# Mutating a nanobody against a bacterial NUDIX hydrolase

The target is a bacterial NUDIX hydrolase: MKTIDIVGENYCGNWDKTRTACRGIVIDGDRILLSYAAKTNQWMIPGGGLESNESDEECCIREIAEETGIVVETSQCLLEIDEYYGDWKWVNRYFNCKAIGTTEIKQTEREIQVGMEPRWLEISEIKNIFSQYDSYKGIHEMRSGMYLREYTALSELINSNK

The starting nanobody, numbered sequentially rather than by an antibody scheme: EVQLVESGGGVVQPGGSLRLSCAASGFTFSKYNMYWYRQAAGIERELIASINTGGKAGYVDSVKGRFTISRDNSENTMYLQMNSLRAEDTGLYYCAAVGIEDGPDFARYWGQGTLVTVSS

In silico complex, binder last:
Amino acid sequence: MKTIDIVGENYCGNWDKTRTACRGIVIDGDRILLSYAAKTNQWMIPGGGLESNESDEECCIREIAEETGIVVETSQCLLEIDEYYGDWKWVNRYFNCKAIGTTEIKQTEREIQVGMEPRWLEISEIKNIFSQYDSYKGIHEMRSGMYLREYTALSELINSNK
Amino acid sequence: EVQLVESGGGVVQPGGSLRLSCAASGFTFSKYNMYWYRQAAGIERELIASINTGGKAGYVDSVKGRFTISRDNSENTMYLQMNSLRAEDTGLYYCAAVGIEDGPDFARYWGQGTLVTVSS
């Protein structure tokens, strides 16, 4: 498992708060499953927060099903990207996933508010979207950081799976 | 409970000015980056201005030089001063908040919006 750090401008040099998210690269042919916040035109790799009574793999499966309605089986964790902001460490664990079925979407209030929906996109389209991370600097710092993270994850996992 | 409440919208002639406010409660306002979005009928919300926790402002080109974003952490309030208003500035204006505690993903709190109409 490879670990990559992203250090935010406002990181205070140490952390005492942390959360883990599990995220899945779900490939079907030449397409990858993304979550799309339609009301803000924001893309992300599907995933969400690890809960206290589940494994990383269980978290990944659960979050993808809830967000996208796609039931998956997962690899072992292949990549960890750690993000440092303020006094927080945000742990992002990435898995390769295979779609094996469908279920009902169970959106949070926040996901409903932003019009979250699943989308299947070509790999080249996705790389074009997330490579825009620099264009958000100075205007939307969180989107800049997230797009850099997702671009980094795609670069590592698409290439390393061969 | 997190709340963001916009106010200050109204009807104004082209070339006029309005000042919008976004009153915040239910979170530590000083730890949140704050944003103004606008939405014209039939299109997606667009980001127009941002202000980080340190007070550094950012603007999209269409409003740069005409709009000024500011924040008052002691009043838990963000402002948008809109000058030299144009017909294309008509829309519903939303404030949004993103904090470190919400994580890097998206974690958006939204207000309900305040309507700005620029017409002669």

All structures and effects on binding described here come from computational prediction, not from laboratory measurement.

## Mutant 1: D105Q

Predicted binding with D105Q worsens sharply. In the starting design, this CDR3 aspartate forms salt bridges with target R23 and R149 and a backbone hydrogen bond to target Q42. With glutamine, the nanobody cannot be placed reliably. A longer, neutral amide is probably a poor substitute for a carboxylate among arginines, and D105 stays.

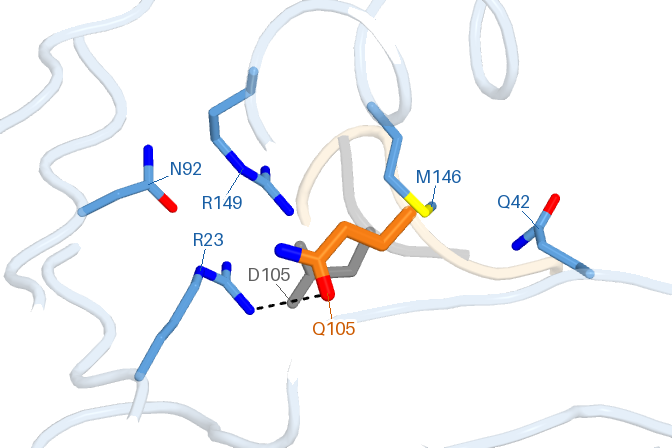
D105Q beside target R23, Q42 and R149, with the old side chain gray, the new one orange and target residues blue. These views use one predicted model apiece and draw its polar contacts as dashes; the description keeps to bonds found in a majority of the models.

## Mutant 2: P104N

Modelled binding strength for the P104N variant seems higher than for the running best. The CDR3 proline rests against target W90 and M142, whereas asparagine only grazes these and R110. Hydrogen bonds appear elsewhere: binder Y37 to target R143, binder N52 to target E141, and a backbone bond between binder I100 and target W90. Removing the rigid proline may let the nanobody settle differently. P104N is carried forward.

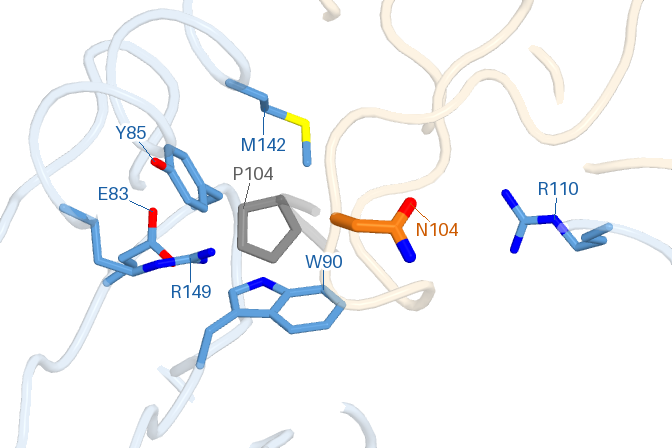
P104N near target W90, R110 and M142.

## Mutant 3: E101D/F106W

As a result of E101D/F106W, predicted affinity decreases steeply. Both mutations lie in CDR3. The shorter acid at 101 gives up its packing against target W88. At 106, tryptophan keeps target M44 and M116 but exchanges A37 and Q42 for E111, and binder Y37 loses its bond to target R143. The blame cannot be divided between the mutations, and neither is kept.

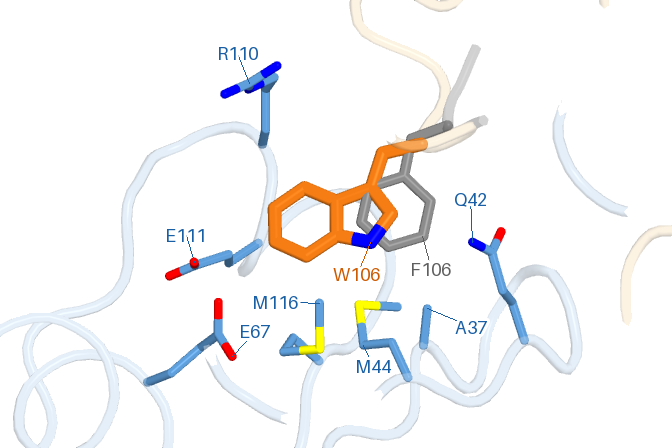
F106W among target A37, Q42, M44, E111 and M116.

## Mutant 4: F106I

In the model, the F106I variant looks like a better binder than the running best. Isoleucine still lies against target M44 and M116, leaves A37 and Q42, and reaches V114. It also makes a backbone hydrogen bond to target R110, which now bonds to binder N104 as well. A compact, branched side chain appears to suit this methionine-lined patch better than a flat ring. F106I joins the running best.

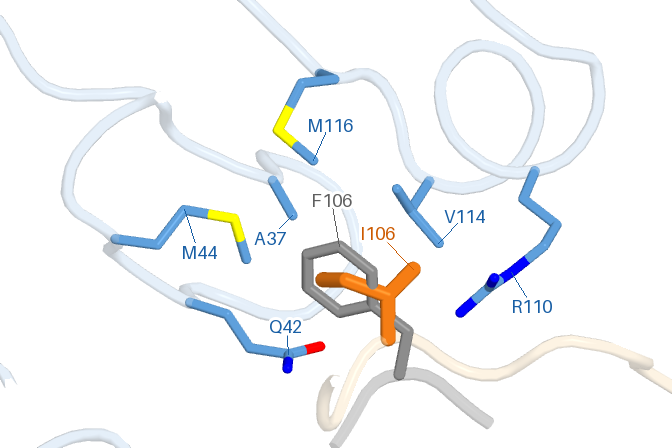
F106I with target M44, R110, V114 and M116.

## Mutant 5: Y59W/G103Y

Were the binder to take on Y59W/G103Y, the expected result would be a large loss of binding. Position 59 in CDR2 only skims target I139 with either ring. In CDR3, tyrosine replaces a glycine that made little contact, bonding to target E83 and lying against E83, Y85 and W90. Meanwhile, binder Y37, K56 and I100 lose their contacts with target R143, E9 and Y85, respectively. The new tyrosine may displace more than it adds, though it is not tested alone. Both mutations are dropped.

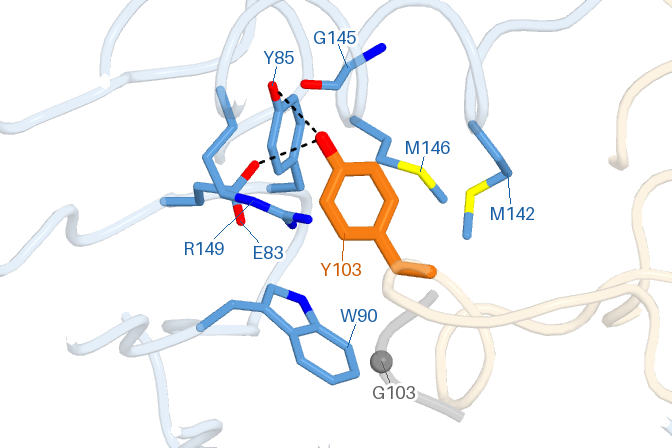
G103Y next to target E83, Y85 and W90.

## Mutant 6: A57H

If the binder takes on A57H, its engagement with the target is predicted to be roughly preserved. Alanine and histidine alike only brush target G138, which suggests that this CDR2 position is peripheral. The running best keeps A57.

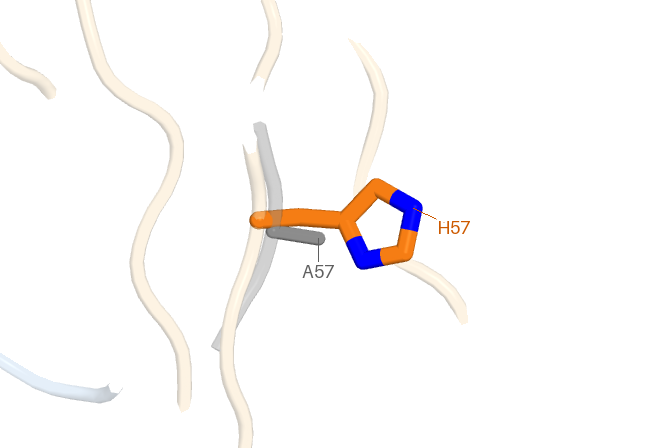
A57H, with no target residue near enough to be drawn.

## Mutant 7: V98L

Computed binding with V98L improves. Either side chain at this CDR3 position contacts target M142. Elsewhere, framework W110 gains packing against target V114, but binder R45 approaches the like-charged target K39, and polar links from binder Y35, K56 and I100 to target H140, E9 and W90 disappear. The longer leucine may fit the methionine better, although the contacts do not clearly explain the gain. V98L is retained.

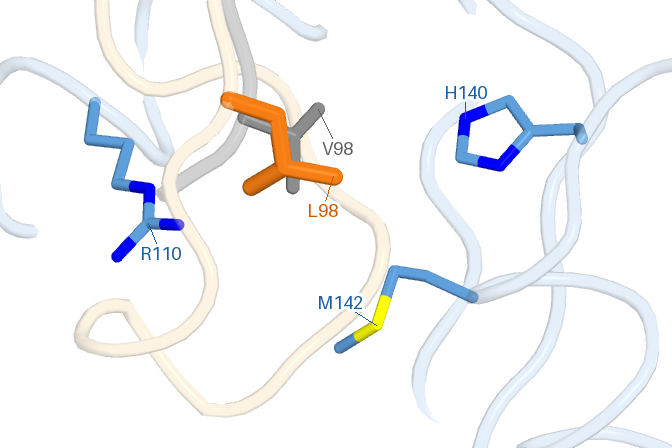
V98L near target R110, H140 and M142.

## Mutant 8: I106W

Predicted binding strength for the I106W variant seems lower than for the running best. Tryptophan preserves the backbone bond to target R110 and the contacts that isoleucine now makes with Q42, M44 and M116, but trades target V114 for A37. Phenylalanine also touched A37 and missed V114, so the rings may sit less well in this patch. I106 stays.

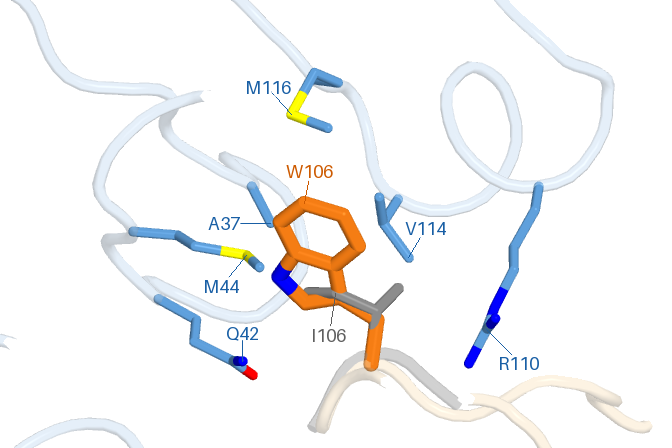
I106W among target A37, M44, V114 and M116.

## Mutant 9: Y35D/S50F

As a result of Y35D/S50F, modelled affinity increases. In CDR1, a tyrosine lying against target H140 becomes an aspartate that hydrogen-bonds to it. In CDR2, serine's bond to the backbone of target I139 gives way to a phenyl ring spread over H140, E141 and M142. Binder N33 and Y37 gain packing against target M142 and T40, and binder N52 forms its bond to target E141 anew, while framework E44 and L47 leave target N41 and I139.

Shrinking one side chain may make room for enlarging the other, but neither can be credited alone. Both are carried forward.

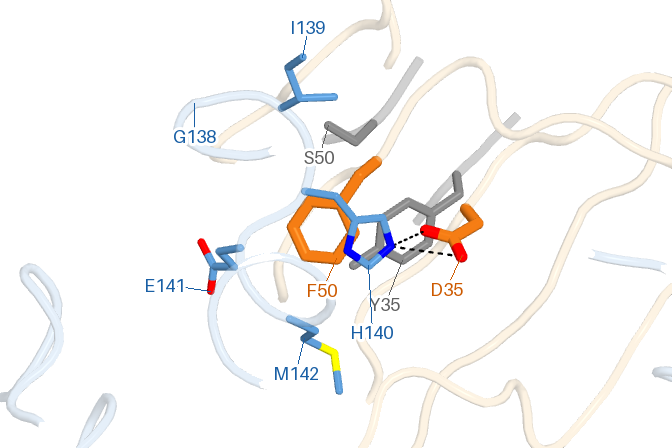
Y35D/S50F along target I139, H140, E141 and M142.

## Mutant 10: N52V

The N52V variant looks, by prediction, like a much worse binder than the running best. This CDR2 asparagine both touches and hydrogen-bonds to target E141, and with valine no dependable complex emerges. Valine differs in shape and offers the carboxylate no side-chain donor, either of which could matter. N52 remains.

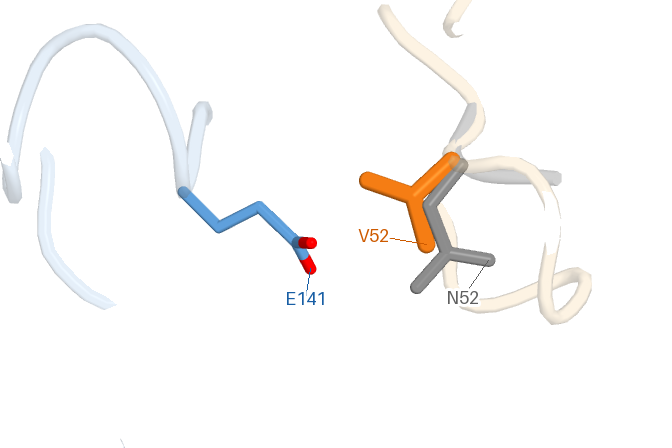
N52V overlaid on the earlier design's pose, beside target E141.

## Mutant 11: N52Y

Were the binder to take on N52Y, the computed result would be a severe loss of binding. Tyrosine maintains the packing and hydrogen bond with target E141 and also reaches N10. Binder E101 gains a backbone bond to target R19, but binder F50 comes away from target E141. Taken with valine, this suggests that position 52 needs a small size as well as a donor. The mutation is discarded.

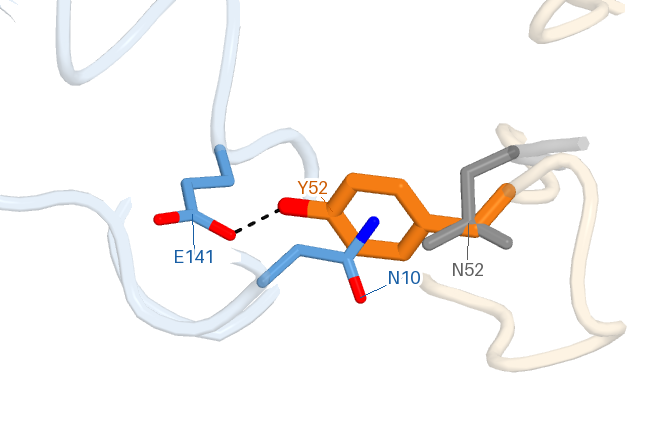
N52Y with target N10 and E141.

## Mutant 12: G58A/I106W

If the binder takes on G58A/I106W, its modelled engagement with the target will likely be badly impaired. Alanine in CDR2 presses against target I139, which glycine hardly reached. Tryptophan contacts target E111, V114 and M116 but loses Q42, M44 and the backbone bond to R110.

The nanobody shifts: binder E101 leaves target W88 for a salt bridge with R110, and binder F50 and N52 lose their packing against target M142 and bond to E141, respectively. I106W alone cost less, though in an earlier background, so alanine's share is uncertain. Neither is kept.

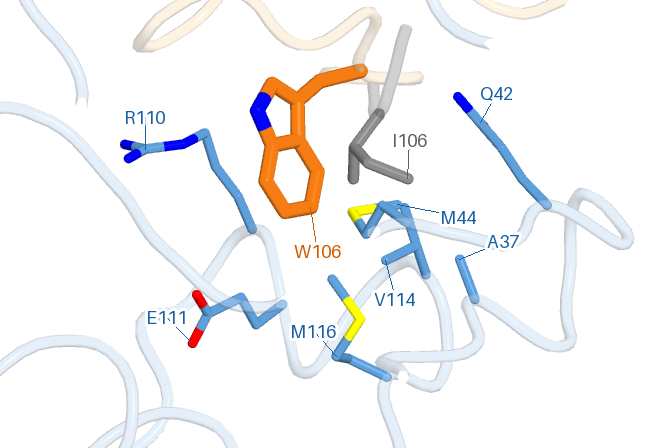
I106W near target M44, R110, E111, V114 and M116.

## Mutant 13: G58Y

Predicted binding with G58Y worsens greatly. Glycine sits at the very edge of contact with target G138 and I139, and the tyrosine variant has no trustworthy placement. There may be no room for a ring, or CDR2 may need glycine's backbone freedom. G58 stays.

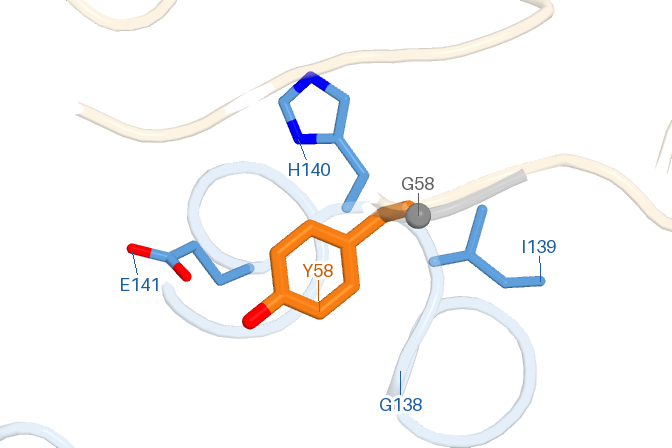
G58Y overlaid on the earlier design's pose, near target G138, I139 and H140.

## Mutant 14: D102Y/I106Q

Computed binding strength for the D102Y/I106Q variant seems far lower than for the running best. Position 102 in CDR3 loses its salt bridge with target R110, and the tyrosine lies instead against Y85, W90, E141 and M142. Glutamine at 106 holds on to target M44 alone. Binder I100 and E101 also leave target W88, and binder W110 leaves target V114. Removing the charge and putting an amide in a hydrophobic patch could each be costly, and the pair is rejected.

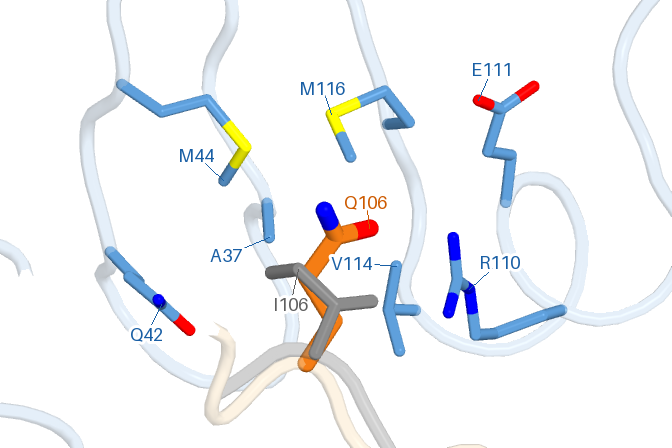
I106Q among target M44, R110, V114 and M116.

## Mutant 15: L98N/I106W

As a result of L98N/I106W, expected affinity decreases drastically. In the running best, L98 meets target M142 and I106 occupies the patch around target M44. The variant is too uncertainly docked to read new contacts. A polar residue facing methionine plausibly compounds the tryptophan penalty, but L98N is not isolated. The running best is unchanged.

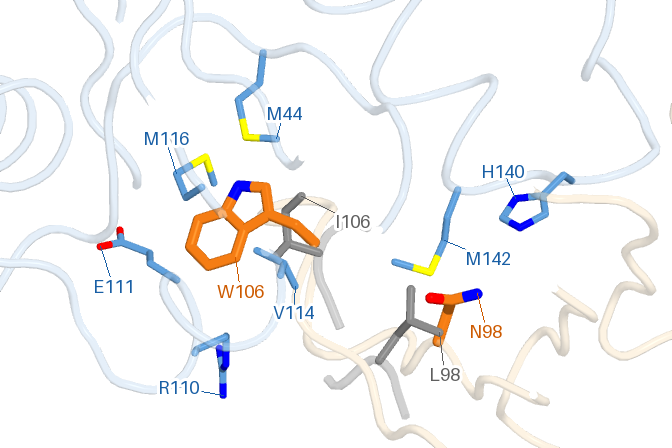
L98N/I106W with target M44, V114, M116 and M142.

## Mutant 16: G58W

In the prediction, the G58W variant looks like a far worse binder than the running best. As with tyrosine, replacing the glycine beside target G138 and I139 leaves no credible binding mode. Crowding or backbone strain is again a reasonable guess, and glycine is kept.

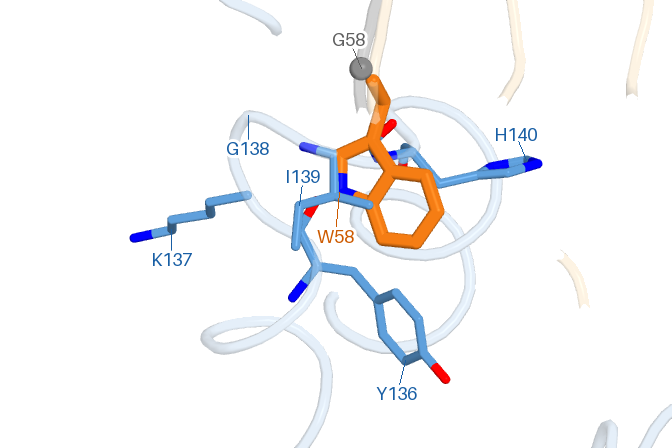
G58W overlaid on the earlier design's pose, near target Y136, G138 and I139.

## The final design

The overall best carries Y35D/S50F/V98L/P104N/F106I and is predicted to bind far better than the start, through a confidently modelled interface.

Its sequence: EVQLVESGGGVVQPGGSLRLSCAASGFTFSKYNMDWYRQAAGIERELIAFINTGGKAGYVDSVKGRFTISRDNSENTMYLQMNSLRAEDTGLYYCAALGIEDGNDIARYWGQGTLVTVSS

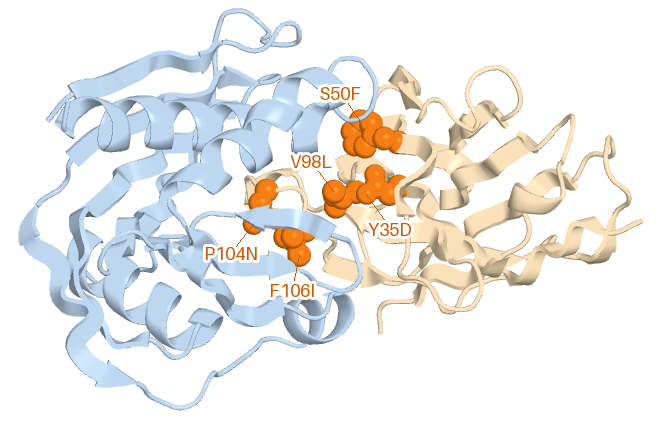
The final complex, with the target pale blue, the binder pale orange and side chains that differ from the start as orange spheres.

## What this target wants from a binder

The predictions favor a CDR3 that combines acids with aliphatic side chains. Binder D102 pairs with target R110, and binder D105, initially paired with target R23 and R149, ends up with R143 and Q42. Isoleucine is the best residue tried at 106, reaching target V114 alongside M44 and M116 while keeping the backbone bond to R110. Leucine at 98 meets target M142, binder I100 and E101 cover target W88, and asparagine is preferred to proline at 104.

Around target H140 to M142, the models favor aspartate at 35 together with phenylalanine at 50, plus a small hydrogen-bond donor, asparagine, at 52. Framework Y37, L47 and W110 extend the contact surface.

The predictions argue against neutralizing D105, placing rings at 58 or 106, and substituting valine or tyrosine at 52. Tyrosines at 102 and 103 also fare badly, though each is seen only alongside another mutation.